Engineer: The target is a bacterial YhcH/YjgK/YiaL family protein: MAIFGKLDCIKNQIKEDNFQLAFNYLENISNDIFEIKNGDCVKELINENMFVLKQTYFSKPRSECFFESHKKYIDIQYIVKGSEIMDVSHIDDLEITEAYNEEKDFTKYSTKNEFSSLHIKEKELAIFYPSDGHQPCIKVDKTEQIYKVVIKISTNS

The starting binder is a nanobody: DVQLVESGGGLVQPGGSLRLSCAYSGSTFGISSIDWYRQAPGKERELVAGIKFLFGRFADSTNYADSVKGRFTISRDSAKNTVYLQMNSLKPEDTAVYYCNAKITFRLGSKDYWGQGTQVTVSS

Backbone model:
Amino acid sequence: MAIFGKLDCIKNQIKEDNFQLAFNYLENISNDIFEIKNGDCVKELINENMFVLKQTYFSKPRSECFFESHKKYIDIQYIVKGSEIMDVSHIDDLEITEAYNEEKDFTKYSTKNEFSSLHIKEKELAIFYPSDGHQPCIKVDKTEQIYKVVIKISTNS
Amino acid sequence: DVQLVESGGGLVQPGGSLRLSCAYSGSTFGISSIDWYRQAPGKERELVAGIKFLFGRFADSTNYADSVKGRFTISRDSAKNTVYLQMNSLKPEDTAVYYCNAKITFRLGSKDYWGQGTQVTVSS
Repeated sequence: MAIFGKLDCIKNQIKEDNFQLAFNYLENISNDIFEIKNGDCVKELINENMFVLKQTYFSKPRSECFFESHKKYIDIQYIVKGSEIMDVSHIDDLEITEAYNEEKDFTKYSTKNEFSSLHIKEKELAIFYPSDGHQPCIKVDKTEQIYKVVIKISTNS
Repeated sequence: DVQLVESGGGLVQPGGSLRLSCAYSGSTFGISSIDWYRQAPGKERELVAGIKFLFGRFADSTNYADSVKGRFTISRDSAKNTVYLQMNSLKPEDTAVYYCNAKITFRLGSKDYWGQGTQVTVSS
């Protein structure tokens, strides 16, 4: 079940060690993320069960976005600068448009059904478990550049 | 610790083709990129081509040295844990030992792993 809120609040609610390590990473993000070129992604290893993706991109109209899910990892998506909408729906309520890719840990979906929408702002995060289909990168009002950190926590640790 | 084994080198005539393989094994989870370098006798090791391992919705990213653009292609077969360097239109100046490198990036630095290299010789 998806979780969202301010980092400062969520850190006090989720005490599991892997999550605490991830939240400590997020509290200590350096300014080098702002040097990443638009559309690029940097991968950093934390440990055998956890890695980080640092990303920047321009938010898009919802019609240009898609739902996705991951089987091997839990997503912590943290907004460093900017804001975006992340749609959320259980994967059982979504229709697969691209089958699971083992290498990328990625399934793509679409839906005609209702879904929830999260407005995630600077210093806020969402946590998506494998059953949480999510459609991120959606512009709030207008296109803006988003700086995001995604922490992947292995489900099999 | 990551182990890398290069193969596919050999002797080839100018204009010919070779495909190099870099098999990676061990603690491969954290690999962020695999790069091919080459070193000719008496020269410094130089980057030839690289592939950045991206995740999720992102396609892998590739880059090439200017001297090999249009002639060399880097690719990955993740099912075989292997990165390939397809080398076409080979020239005598491509003669070198070719090394693959795996990089694991951490917040405060990176760690590089190297193979032992494979010889490519382009001569008539």

Where do they meet?

Analyst: The binder's CDR1 and CDR3 lie along the target strand around Lys43 and Leu45, while CDR2 reaches target Glu68, Tyr73, Lys104 and their neighbours. Numbering is sequential along each chain, not by an antibody scheme. All structures and binding changes here are computed, and none is confirmed by measurement.

Engineer: Is the Thr105Phe mutant predicted to bind more weakly than the starting design, or more strongly?

Analyst: Probably neither; they are predicted to be roughly equal. Binder position 105, in CDR3, keeps its backbone hydrogen bond to target Leu45. The ring adds contact with target Glu44, and binder Ser32 gains a hydrogen bond to the target's Lys43 backbone, without evident benefit. The starting design remains the incumbent, our best so far.

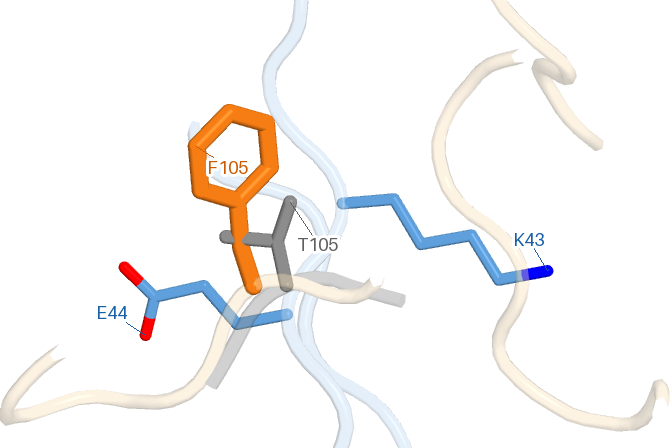
Thr105Phe near target Lys43 and Glu44, with the old side chain gray, the new one orange and target residues blue. Throughout, dashed lines are the polar contacts of just the one model drawn; the description keeps to bonds found in a majority of the models.

Engineer: Which way does predicted affinity move with Phe58Ile + Arg107Phe?

Analyst: Sharply downward, by prediction. In CDR2, Phe58 rests against target Gln55 and hydrogen-bonds through its backbone to target Lys104. Isoleucine loses both and touches target Cys41 instead. In CDR3, position 107 still meets target Tyr25. The CDR2 losses are a plausible cause, but the swaps come together, and both are dropped.

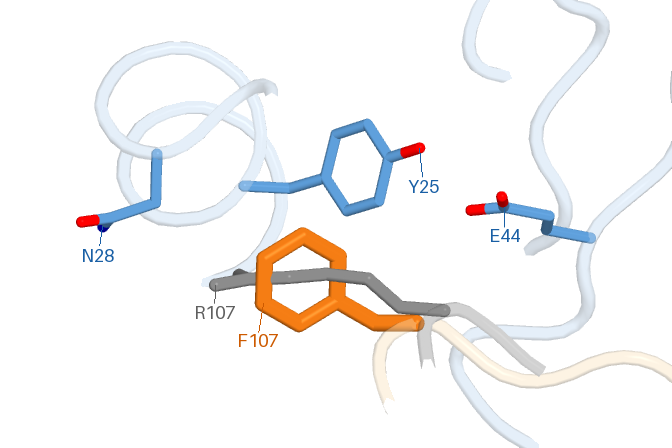
Arg107Phe beside target Tyr25, Asn28 and Glu44.

Engineer: Rate Gly30Leu + Leu54Tyr: helps, hurts or neutral?

Analyst: It is expected to hurt badly. In the incumbent, CDR1's Gly30 grazes target Lys43 and Leu45, while CDR2's Leu54 touches target Cys41 and makes a backbone hydrogen bond to target Lys104. The mutant cannot be placed reliably on the target. Both swaps add bulk, so crowding is possible, but there are no new contacts to judge from.

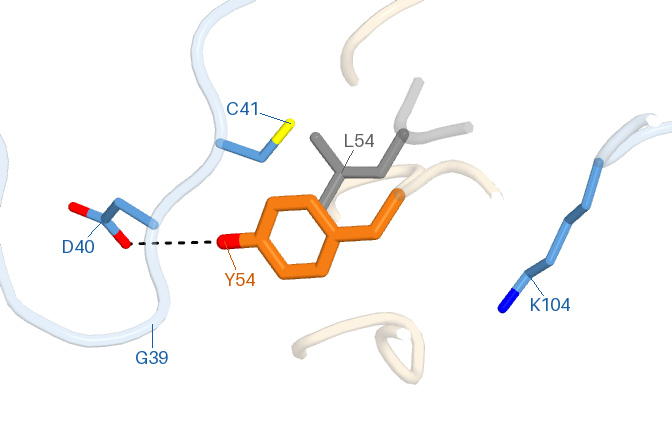
Leu54Tyr with target Gly39, Asp40, Cys41 and Lys104.

Engineer: Summarise the modelled binding consequence of Gly56Asn.

Analyst: Enhanced binding is predicted. Gly56, in CDR2, offers only a backbone hydrogen bond to target Lys104. Asparagine keeps it, settles against target His70, and adds hydrogen bonds to the target's His70 and Lys152 and to the backbone of its Lys104 and Asp105. A short amide can both donate and accept hydrogen bonds, which probably suits this polar pocket. This mutant becomes the incumbent.

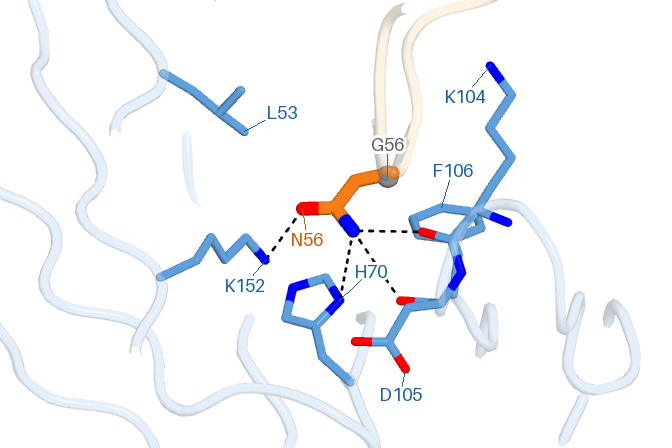
Gly56Asn among target His70, Lys104, Asp105 and Lys152.

Engineer: Next door, is Arg57Tyr expected to bind more weakly than the incumbent, or more strongly?

Analyst: More weakly, the prediction says. Binder Arg57 lies against target Phe66 and Phe106 and forms a salt bridge with target Glu68. Tyrosine keeps those neighbours, reaches target Lys108 and removes a close approach of like charges with target Lys60, but it cannot form the salt bridge. That bridge seems worth more than the gains, so arginine stays.

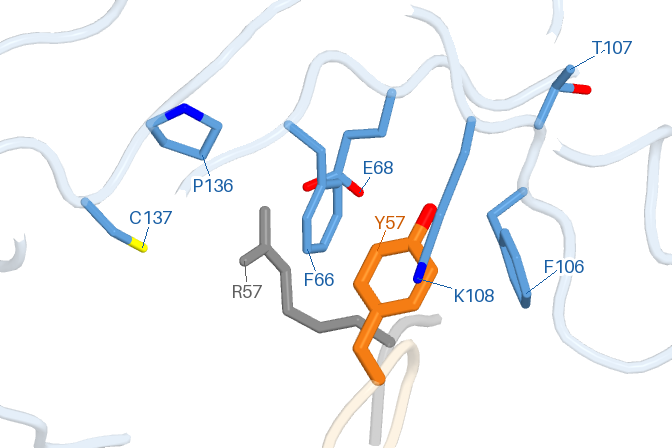
Arg57Tyr near target Phe66, Glu68, Phe106 and Lys108.

Engineer: Where does computed affinity go with Leu54Met + Ala59Tyr, both in CDR2?

Analyst: Downward, in the model. Methionine still touches target Cys41, but the backbone hydrogen bond from position 54 to target Lys104 disappears. Tyrosine at 59 only skims that lysine, as alanine does, so its bulk buys no contact. Either swap could be responsible, and neither is kept.

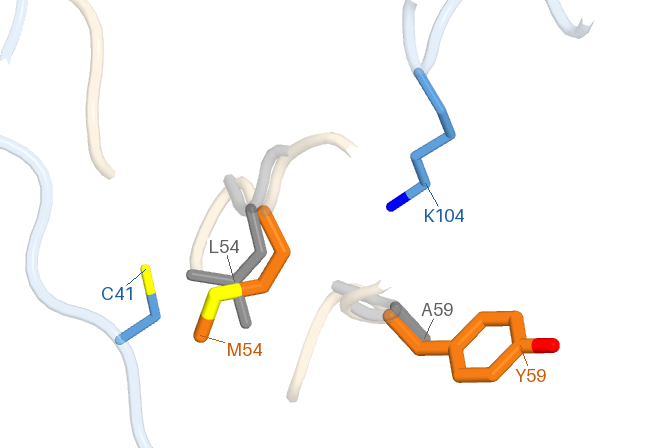
Leu54Met + Ala59Tyr beside target Cys41 and Lys104.

Engineer: Does Phe106Leu help, hurt or make no difference?

Analyst: It is predicted to be neutral. The binder's Phe106, in CDR3, leans on target Leu45, and leucine does the same. This contact apparently needs no aromatic ring. The incumbent stands.

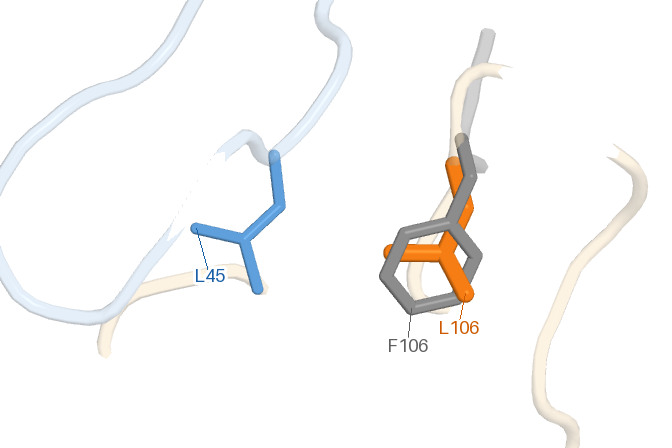
Phe106Leu next to target Leu45.

Engineer: What is the consequence of Arg107Tyr?

Analyst: Reduced binding, as computed. In the incumbent, binder Arg107 lies along the target helix at Tyr25 and Asn28 and hydrogen-bonds to the Asn28 backbone. Tyrosine keeps Tyr25 and gains a backbone hydrogen bond with target Leu45, but loses Asn28. Arginine's long, flexible reach probably fits the helix better, which agrees with the earlier mutant carrying phenylalanine here. Arginine is retained.

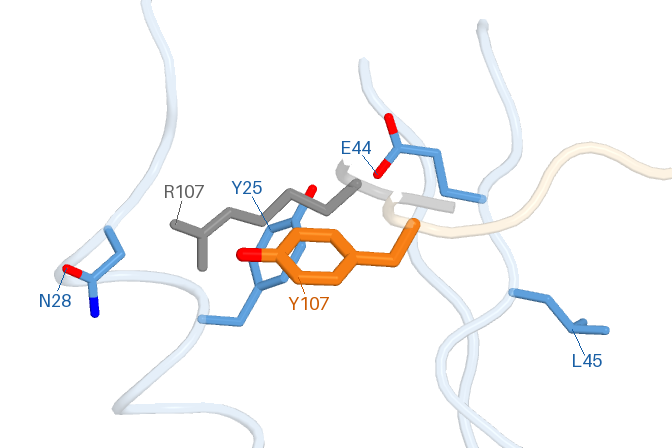
Arg107Tyr with target Tyr25, Asn28, Glu44 and Leu45.

Engineer: Is Phe53Leu + Phe106Tyr modelled as a weaker binder or a stronger one?

Analyst: Probably neither; the prediction is about level. CDR2 position 53 only brushes target Lys43 with either side chain, and tyrosine at binder position 106 keeps the contact with target Leu45. Both positions seem tolerant, but the swaps are not carried forward.

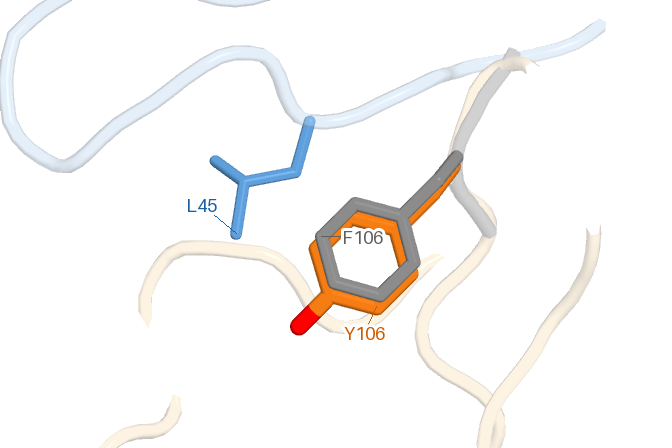
Phe106Tyr next to target Leu45.

Engineer: In which direction does Phe29Tyr + Leu54Gly move the expected affinity?

Analyst: Upward, by prediction. In CDR1, tyrosine keeps the backbone hydrogen bond to target Lys43 and the contacts with target Leu45 and Glu48, while losing target Phe51 and Tyr73. Glycine at 54 gives up target Cys41 and the hydrogen bond to target Lys104. These losses do not explain a gain, and they show that losing that bond, as the methionine mutant also does, need not be decisive. Glycine may let CDR2 bend more comfortably, but neither swap is tested alone. Both enter the incumbent.

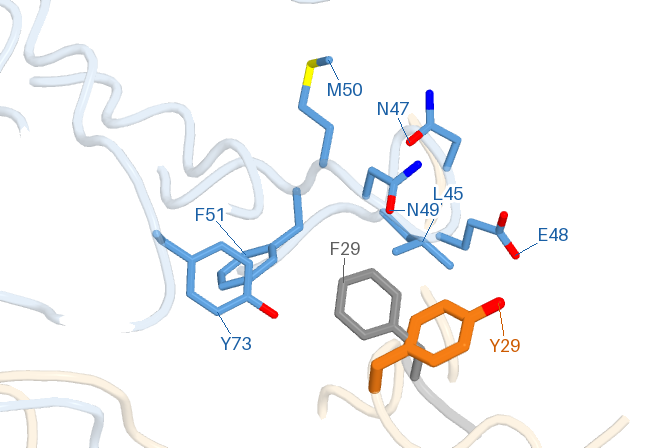
Phe29Tyr among target Leu45, Glu48, Phe51 and Tyr73.

Engineer: How do you rate Ser32Gly + Phe58Tyr?

Analyst: Neutral, as modelled. CDR1's Ser32 has only a faint contact with target Lys43, and glycine has no lasting one. Tyrosine at 58 preserves phenylalanine's contacts with target Cys41 and Gln55 and the backbone bond to target Lys104, unlike the earlier isoleucine, so the ring may be what matters. Binder Tyr29 also picks up target Phe51, but the incumbent is unchanged.

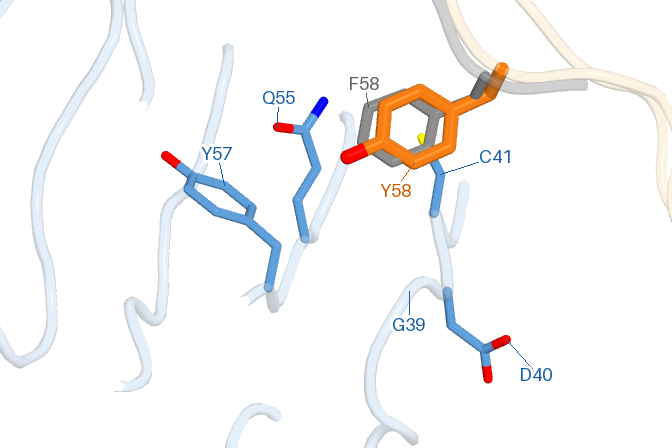
Phe58Tyr near target Asp40, Cys41 and Gln55.

Engineer: Sum up Gly30Phe + Arg57Phe.

Analyst: Greatly reduced binding is expected, and the model finds no dependable docking arrangement. Phenylalanine at binder position 57 cannot make the salt bridge to target Glu68, and the one at 30 puts a ring where glycine sits close to target Lys43 and Leu45. Both mutants that enlarge Gly30 fare this way, which suggests little room there, though each carries another swap. These swaps are dropped.

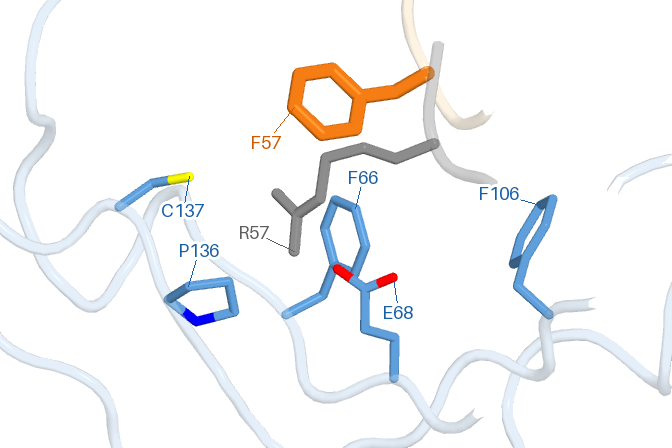
Arg57Phe with target Phe66, Glu68, Phe106 and Pro136.

Engineer: Is Asn56Arg predicted to bind more weakly or more strongly?

Analyst: Much more weakly, as computed. Arginine keeps target His70 and gains a salt bridge with target Glu68, but it loses the hydrogen bonds to target Lys104, Asp105 and Lys152, and puts its positive charge near Lys152. Neighbouring binder Phe55 also loses target Tyr73, Lys104 and Asp105. New contacts from binder Phe58 and Arg107 do not compensate. The longer side chain seems to unseat the loop, so asparagine stays.

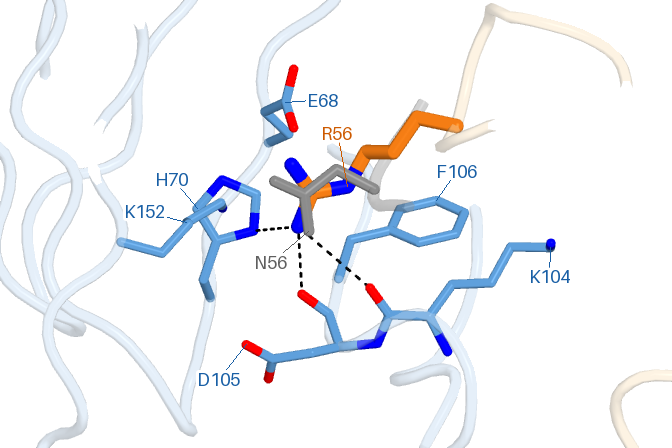
Asn56Arg among target Glu68, His70, Asp105 and Lys152.

Engineer: Which way does modelled affinity move with Lys52Leu?

Analyst: Upward, in the prediction. CDR2's Lys52 forms a salt bridge with target Asp40 in the starting design, but hardly reaches it in the incumbent. Leucine sits against that aspartate. Binder Phe58 gains target Gly39, while binder Tyr29 regains target Phe51 and hydrogen-bonds to the target's Met50 backbone. Replacing a poorly paired charge with a compact side chain may let the loops seat more closely. This is the new incumbent.

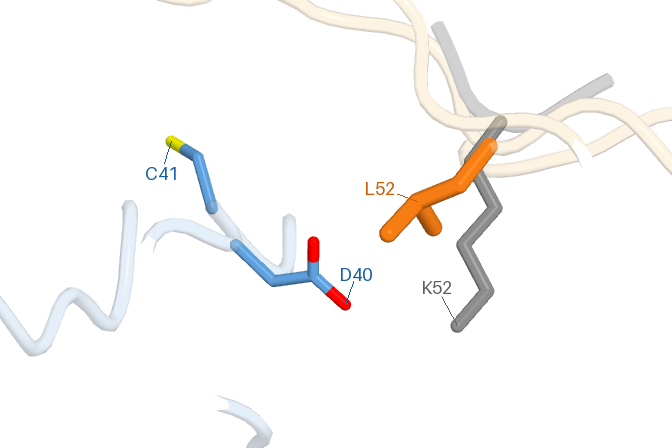
Lys52Leu beside target Asp40 and Cys41.

Engineer: Rate Thr105Arg + Leu108Arg, both in CDR3.

Analyst: It is predicted to help. Arg105 touches target Glu44 and keeps the backbone hydrogen bond to target Leu45, just as threonine does in the incumbent. Position 108 has no persistent target contact either way. Binder Ser32 gains a hydrogen bond to the target's Lys43 backbone, but that also appears with Thr105Phe without benefit. Added positive charge might suit the acidic Glu44, though no salt bridge appears and the contacts leave the gain largely unexplained. Both swaps are kept.

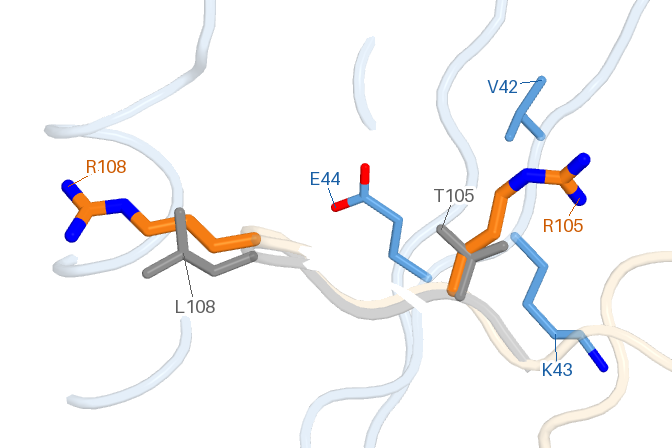
Thr105Arg + Leu108Arg with target Val42, Lys43 and Glu44.

Engineer: Which design comes out best overall?

Analyst: That last mutant, which carries Phe29Tyr + Lys52Leu + Leu54Gly + Gly56Asn + Thr105Arg + Leu108Arg. It is predicted to bind far better than the start, with a confidently modelled interface. Its sequence is: DVQLVESGGGLVQPGGSLRLSCAYSGSTYGISSIDWYRQAPGKERELVAGILFGFNRFADSTNYADSVKGRFTISRDSAKNTVYLQMNSLKPEDTAVYYCNAKIRFRRGSKDYWGQGTQVTVSS

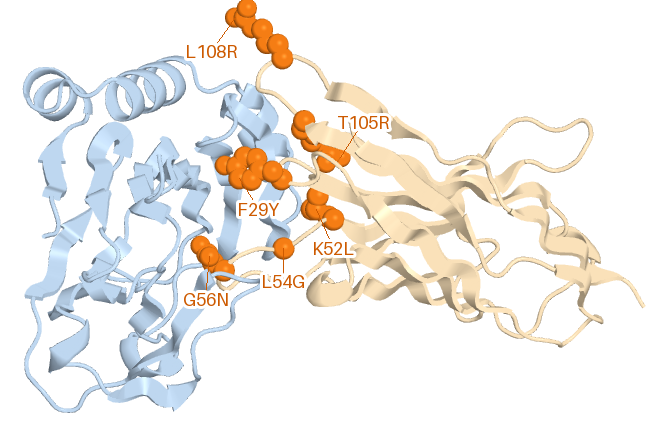
The final complex, with the target pale blue, the binder pale orange and side chains that differ from the start as orange spheres.

Engineer: So what does this target want from a binder?

Analyst: The predictions favor an interface built around CDR2. Phe55 lies among target Phe51, Leu53 and Tyr73, though it is never varied. Position 56 wants a short amide for the pocket at target His70 and Lys152, and 57 wants arginine to pair with target Glu68. An aromatic ring appears to suit 58, and leucine is preferred to lysine at 52.

On the other side, binder Tyr29 and the backbone at 105 hold the target strand at Lys43 and Leu45. Binder position 106 accepts phenylalanine, leucine or tyrosine, while 107 favors arginine against the target helix. Tyr29 with Gly54, and Arg105 with Arg108, are supported only as pairs.

The predictions argue against arginine at 56 and aromatic replacements for the arginines at 57 and 107. Less certainly, because those swaps never come alone, they also discourage isoleucine at 58 and added bulk at 30 or 54.